# Recognition of Mini-ribonuclease 3 by a nanobody

The target is Mini-ribonuclease 3 from a Clostridiales bacterium.

Target sequence: MESKDATQLNSLTLAFLGDAVFTLFVREKLVTEHDCKSGRLHKMASDYVCAASQARMLEGITPVLTEEEKEVARRCRNCHNPSHAKNAALSDYKKATALEGVLGFLRLTGQNERLNELMNKCTGIIDGGNGNE

Starting nanobody, numbered sequentially along the chain: QVQLVESGGGLVRTGGSLRLSCAASGSILRTSPVKWYRQAPGLQREWIATIKPDGRTSYASSVEGRFTGSRENEETVYLYLNNLEPEDTAVYYCEVIDLDRIDSYWGQGTQVTVSS

Computed backbone of the complex, before any changes:
């Protein structure tokens, strides 16, 4: 994995990929666990992928991130500033981008076992299983 | 670097009470969730409470109703331990989750011993 220059240049690209990776994981989970119509599945999925939930996920997994993963999260947190967000929503959006950046990084570097471990912890936080919430 | 200091542990009898403190330099506690854990001899560390920056709290079922967390100022978070039982004997730790720096910090722990 060629690392430092590519990861710095690709911070928004990492989050872009991580968004898709996490959404796929959530959708596979929901289809597997539920027998319901796609309209309900979309609403259930939004509870995992919205910025507020992803901010909670980042809070819950930060203690178990590696130093490399923390560095990726920090870069992705600081790389994007939506023009209209000026409050708690902006804070959640930056945290969500940090989370998605880590997931995208793990995907691009082929760390699929680690990626699945973190995504399971993330959904567990929303499900209340290890939520410490 | 951020320094956390737990304090307030000690020896008490069954039914007694203690107040634990988690103190940090600077203003990190103003914006950061604080989590309390404990580790009894020979066991894994157990989450027991979370105190959010806005003061909302949540508790493990093993301590709910007996333990109360609070934010009484910007430099210190407290955990009030009431109706203590020998099973509450452990080293108690606070952890601060700093999402501005994407990091977390632990204190060194404070010993709580409950005698029968």
């Amino acid at each position: 994995m060629e690392s430092k220059d590519a990861t710095q240049l690709n911070s928004l690209t990492l989050a872009f990929l991580g968004d898709a990776v996490f959404t796929l994981f959530v959708r596979e989970k929901l289809v597997t666990e539920h027998d319901c119509k796609s309209g309900r599945l979309h609403k259930m999925a939004s509870d995992y992928v919205c910025a507020a939930s992803q901010a909670r996920m980042l809070e819950g997994i930060t203690p178990v991130l590696t130093e490399e993963e923390k560095e990726v999260a920090r870069r992705c947190r600081n790389c994007h500033n939506p023009s209209h967000a000026k409050n708690a929503a902006l804070s959640d959006y930056k945290k969500a981008t940090a989370l998605e950046g880590v997931l995208g990084f793990l995907r691009l570097t082929g760390q699929n076992e680690r990626l699945n471990e973190l995504m399971n912890k993330c959904t567990g936080i929303i499900d209340g299983g290890n939520g410490n919430e | 670097q951020v320094q956390l200091v737990e304090s307030g542990g000690g020896l008490v009898r069954t039914g007694g009470s203690l107040r634990l403190s988690c103190a940090a330099s600077g203003s990190i506690l103003r914006t950061s969730p604080v989590k309390w854990y404990r580790q009894a001899p020979g066991l894994q560390r157990e989450w027991i409470a979370t105190i959010k920056p806005d003061g909302r709290t949540s508790y493990a079922s093993s301590v709910e109703g007996r333990f109360t967390g609070s934010r009484e100022n910007e430099e210190t978070v407290y955990l009030y331990l009431n109706n203590l039982e020998p099973e509450d004997t452990a080293v108690y730790y606070c952890e601060v989750i700093d999402l501005d720096r994407i990091d977390s910090y632990w204190g060194q722990g404070t010993q709580v011993t409950v005698s029968s």

Every structure and outcome here comes from computation, with none measured in an assay.

## Candidate 1: S58T and I102A

Owing to S58T and I102A, the complex is predicted to weaken sharply, and no reliable pose emerges. In the starting design, binder S58 in CDR2 only grazes the target, whereas I102 in CDR3 rests against target K70, A73, R74 and R77. Alanine offers those long side chains little nonpolar surface, making it the likelier culprit.

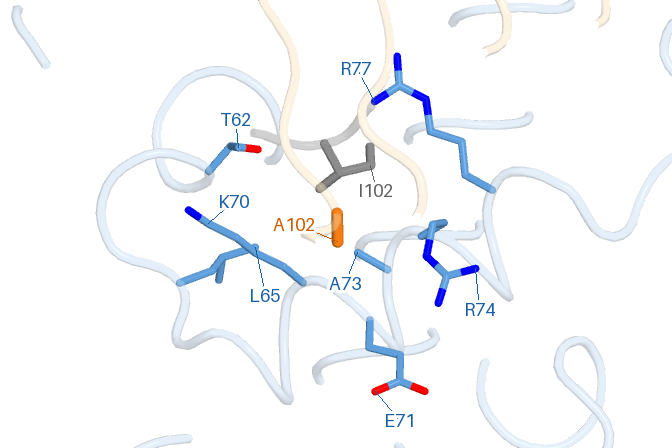
I102A near target K70, A73, R74 and R77, with the old side chain gray, the new one orange and target residues blue. These views use one predicted model apiece and draw its polar contacts as dashes; the text counts only contacts that most of the models share.

## Candidate 2: L99W and I102H

Our model suggests that L99W and I102H severely hinder recognition, leaving the binder's placement uncertain. Binder L99 in CDR3 ordinarily contacts target L58, E59 and K95 and makes a backbone hydrogen bond to R77. Tryptophan may be too bulky there, and polar histidine may be a poor substitute for isoleucine.

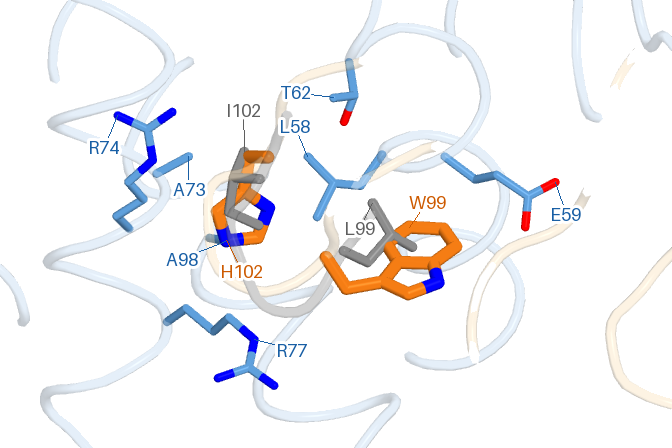
L99W and I102H overlaid on the earlier pose, near target L58, E59, R74 and R77.

## Candidate 3: S58F and L99G

For S58F with L99G, the prediction is strongly unfavorable, with no dependable pose. Glycine removes the side chain that meets target L58 and may loosen the loop. Phenylalanine adds bulk at a marginal contact with target N132 and E133.

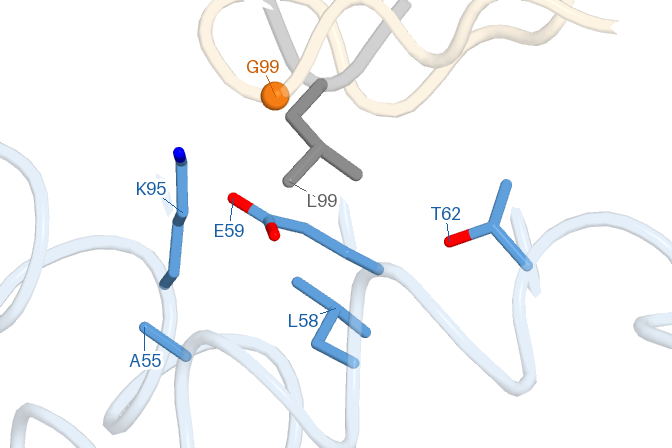
L99G near target L58, E59 and K95.

## Candidate 4: K52E and L99P

With K52E and L99P, the modelled complex weakens greatly and has no settled arrangement. Binder K52 in CDR2 forms a salt bridge with target E133, which a glutamate would repel. Proline could also distort the CDR3 backbone beside target R77.

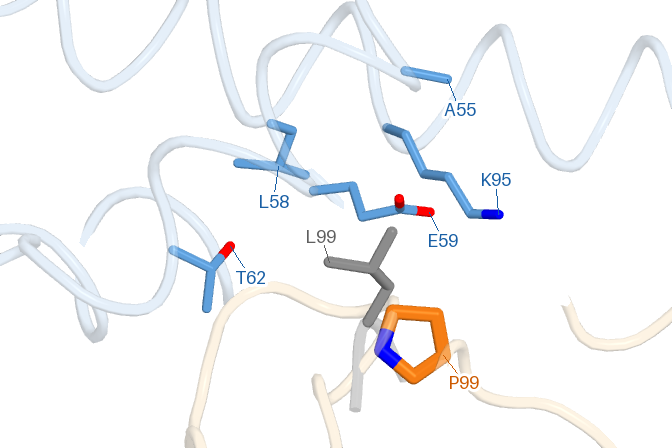
L99P overlaid on the earlier pose, near target L58, E59 and K95.

## Candidate 5: S58Y and I97F

The model suggests that S58Y and I97F badly impair recognition, and it cannot place the binder with confidence. Binder I97 in CDR3 lies against helical target residues E59, T62 and P63, where a rigid ring may not fit. The enlargement of binder S58 could also contribute.

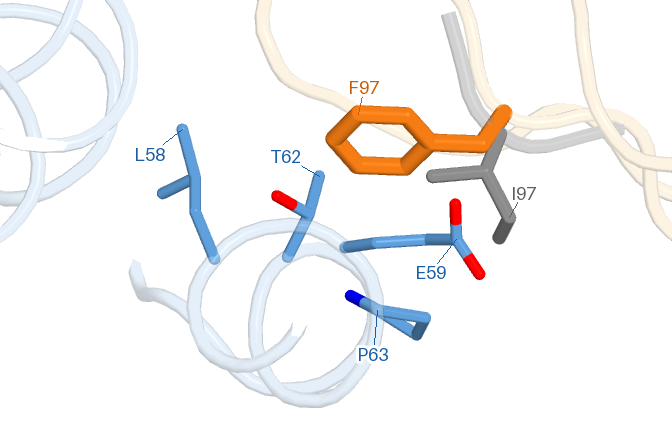
I97F overlaid on the earlier pose, near target E59, T62 and P63.

## Candidate 6: E95V and D103E

E95V with D103E, both in CDR3, is predicted to be favorable. Binder V95 lacks the glutamate's contact with target P63, while E103 keeps salt bridges to target K70 and R74 and stays near the like-charged E67. Binder K35 gains a salt bridge to target E59, which binder I97 stops touching. Removing a charge beside the nonpolar proline may help, but neither edit is isolated. Both carry forward in the running best.

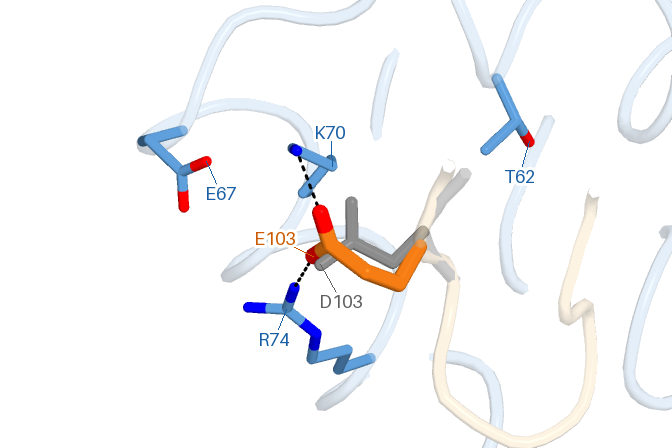
D103E near target E67, K70 and R74.

## Candidate 7: L99F and E103D

Owing to L99F and E103D, the complex is expected to weaken. Both new residues keep their predecessors' partners, but their neighbors shift. Binder I97 loses target T62, I102 loses K70, and D100 exchanges its salt bridge to R77 for a backbone hydrogen bond. Although binder V95 gains target P63, the loop seems to seat less well.

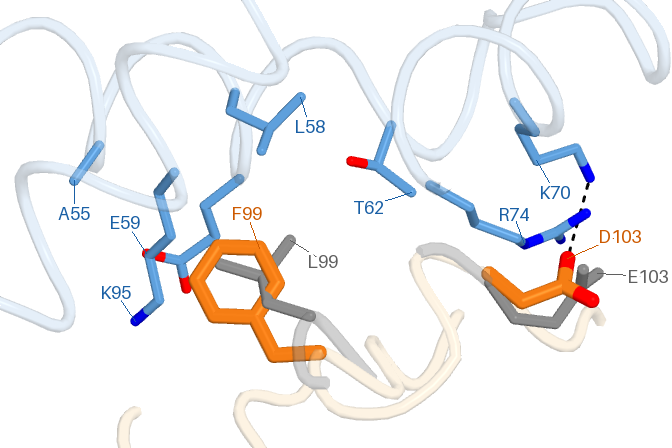
L99F and E103D near target L58, E59, K70, R74 and K95.

## Candidate 8: L99Y and I102V

Our model suggests that L99Y and I102V greatly hinder recognition, yielding no trustworthy pose. Tyrosine brings a ring and a hydroxyl toward target L58, while valine shortens the side chain beside target A73 and R74. Either could spoil a close fit.

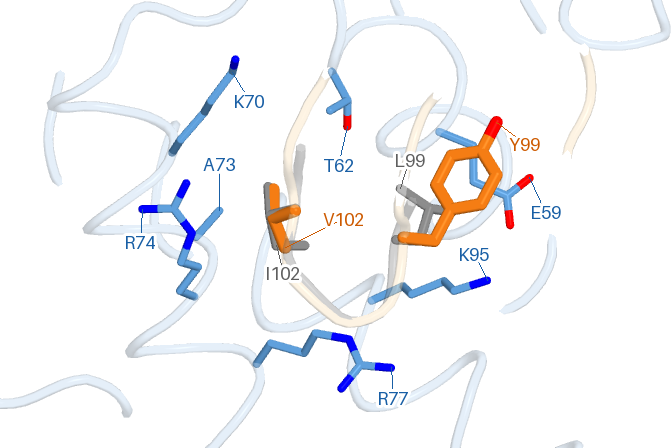
L99Y and I102V near target E59, A73, R74, R77 and K95.

## Candidate 9: K35F and Y59L

For K35F with Y59L, the computed effect is favorable. Binder K35 in CDR1 has a salt bridge to target E59 and a hydrogen bond to the E133 backbone; F35 instead covers target G60 and P63. Binder position 59 in CDR2 makes no lasting contact either way.

Binder Y37, V95 and I97 gain target V64, P63 and E59, respectively, while K52 loses a salt bridge to E59 and S104 leaves P63. A more continuous nonpolar patch plausibly outweighs the lost charge pairs, though Y59L may act indirectly. Both edits join the running best.

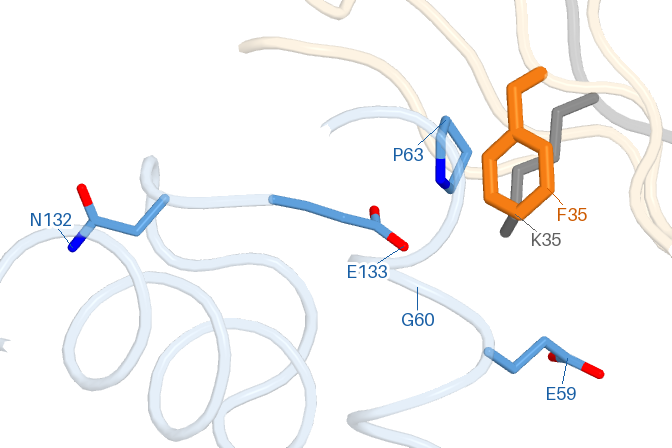
K35F near target E59, G60, P63 and E133.

## Candidate 10: D100E and S104P

With D100E and S104P in CDR3, the predicted complex weakens markedly. Binder E100 makes a backbone hydrogen bond to target R77 in place of a salt bridge, and P104 trades a hydrogen bond to target K70 for contact with P63. Binder F35, L99 and I102 lose target P63, T62 and K70, respectively, hinting at a wider loosening.

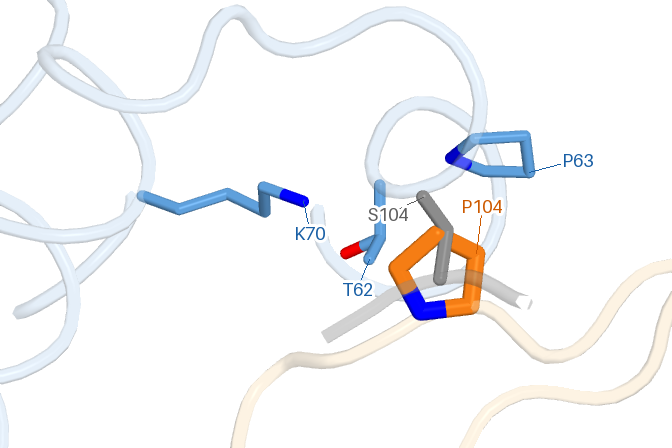
S104P near target T62, P63 and K70.

## Candidate 11: R101Y and I102M

The model indicates that R101Y and I102M strongly hinder recognition, and the pose becomes uncertain. Both original CDR3 residues make backbone hydrogen bonds to target R74. Flexible methionine may support this stretch less well than branched isoleucine, though tyrosine could also disturb it.

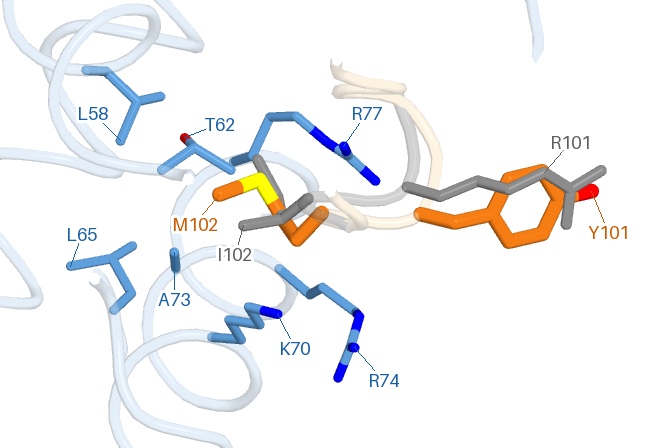
R101Y and I102M near target K70, A73, R74 and R77.

## Candidate 12: F35N and V95L

F35N with V95L is predicted to be highly unfavorable. Binder L95 still meets target P63, but N35 holds neither G60 nor P63. Binder Y37 also loses target P63 and V64, and P33 loses E59. The small polar amide probably leaves a gap in the nonpolar patch.

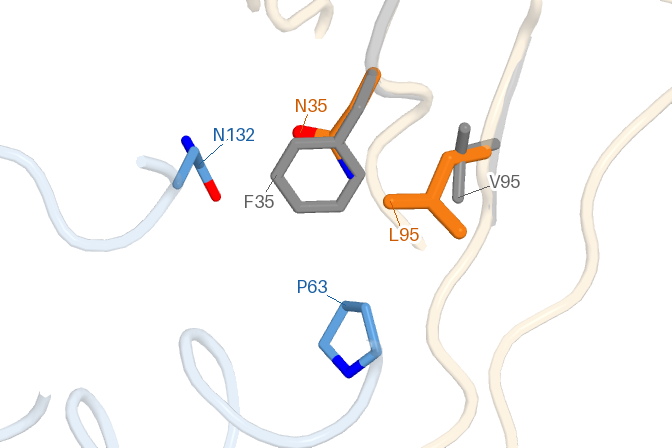
F35N and V95L near target P63 and N132, with the earlier binder overlaid on the new pose.

## Candidate 13: R101E and S104Q

After R101E and S104Q, the modelled complex stays about as strong as before. Binder E101 keeps the hydrogen bond to target R74, as suits a backbone contact. Q104 gives up target K70 but touches P63 and hydrogen-bonds to the backbone of T62, P63 and L65. This may offset the loss of binder D100's salt bridge and of the L99 and I102 contacts with target T62 and K70. Neither edit is kept.

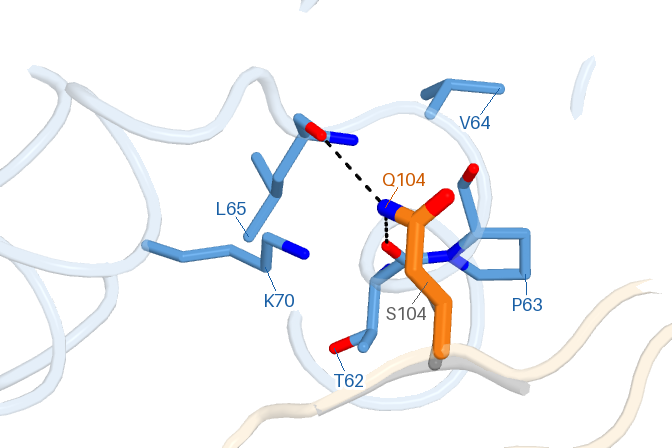
S104Q near target T62, P63, L65 and K70.

## Candidate 14: E103H and S104W

Our model suggests that E103H and S104W severely hinder recognition, with no reliable placement. Histidine removes the negative charge paired with target R74. Tryptophan replaces the small serine bonded to target K70 and may crowd that space.

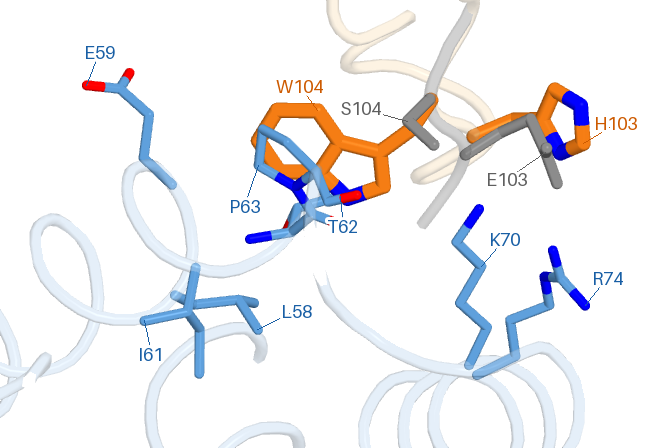
E103H and S104W overlaid on the earlier pose, near target T62, P63, K70 and R74.

## Candidate 15: I97T and L99A

For I97T with L99A, the prediction is strongly unfavorable. Binder T97 gains a hydrogen bond to the target E59 backbone but loses P63. A99 keeps target K95 and R77 but no longer reaches L58, E59 or T62. The pose shifts, and new contacts to target G60, I125 and N132 apparently cannot replace the lost nonpolar packing.

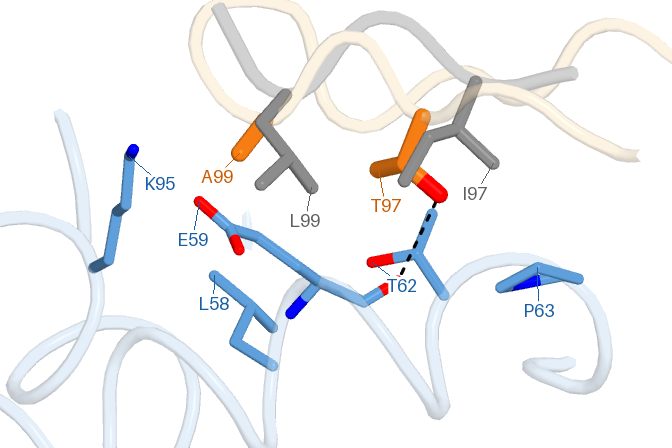
I97T and L99A near target L58, E59, T62, P63 and K95.

## Candidate 16: P33H and D100N

Owing to P33H and D100N, the complex is predicted to weaken. Binder H33 in CDR1 still touches target E59, while neutral N100 reduces the R77 salt bridge to a hydrogen bond. Candidate 13 tolerates losing that bridge, so other losses may matter too: binder F35, L99 and I102 part from target P63, T62 and R77, respectively.

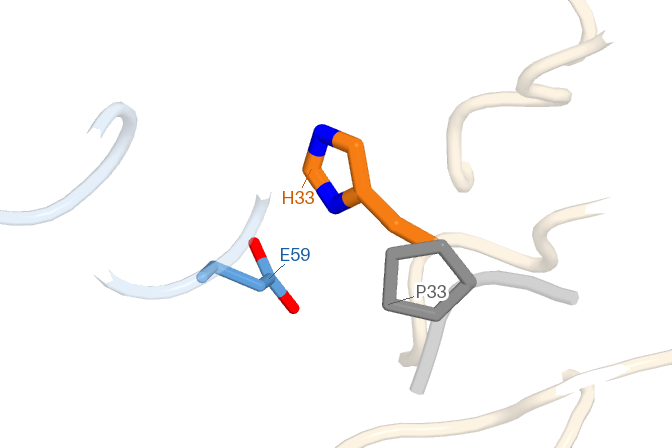
P33H beside target E59.

## Candidate 17: F35Y and E103S

The model suggests that F35Y and E103S greatly impair recognition. Binder Y35 hydrogen-bonds to target E59 and leaves G60 and P63, while S103 merely brushes R74. Binder P33, Y37 and W47 lose target E59, V64 and E133, respectively. Both the displaced ring and the missing salt bridge are plausible causes.

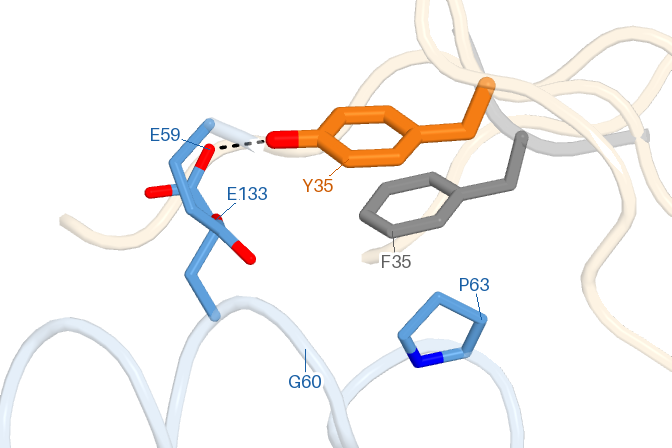
F35Y near target E59, G60 and P63.

## The resulting design

Candidate 9 is the best overall, carrying K35F, Y59L, E95V and D103E. Its interface is modelled with confidence, and it is predicted to bind far better than the starting design.

Final sequence: QVQLVESGGGLVRTGGSLRLSCAASGSILRTSPVFWYRQAPGLQREWIATIKPDGRTSLASSVEGRFTGSRENEETVYLYLNNLEPEDTAVYYCVVIDLDRIESYWGQGTQVTVSS

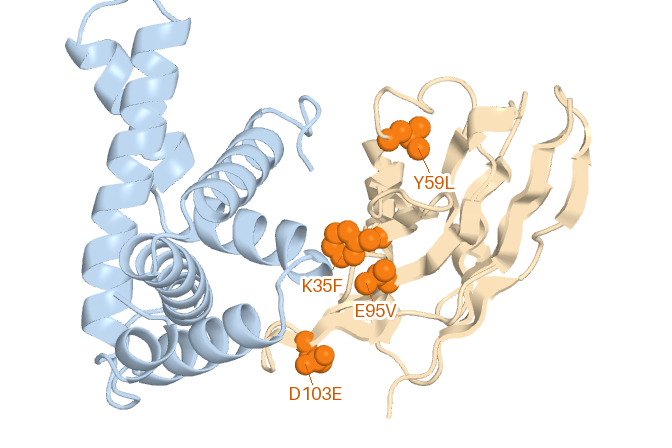
The final complex, with the target pale blue, the binder pale orange and side chains that differ from the start as orange spheres.

## What the target wants

The predictions favor a nonpolar cover over target G60, P63 and V64, built from binder F35, V95 and I97 with framework Y37 and W106. At binder position 35, designs with phenylalanine fare better than those with lysine, asparagine or tyrosine.

They also favor medium-sized, branched aliphatic side chains in CDR3: I97 by target T62, L99 by L58, and I102 among K70, A73, R74 and R77. Every candidate that changes one of these fares worse. Acidic binder residues D100 and E103 complement target R77 and R74, while position 101 contributes through its backbone and position 104 accommodates serine or glutamine.

Because edits come in pairs, individual preferences remain inferences. The predictions argue against shrinking or enlarging the aliphatic anchors, neutralizing the two acids, placing proline or tryptophan at binder position 104, and trading nonpolar cover of target P63 for a hydrogen bond.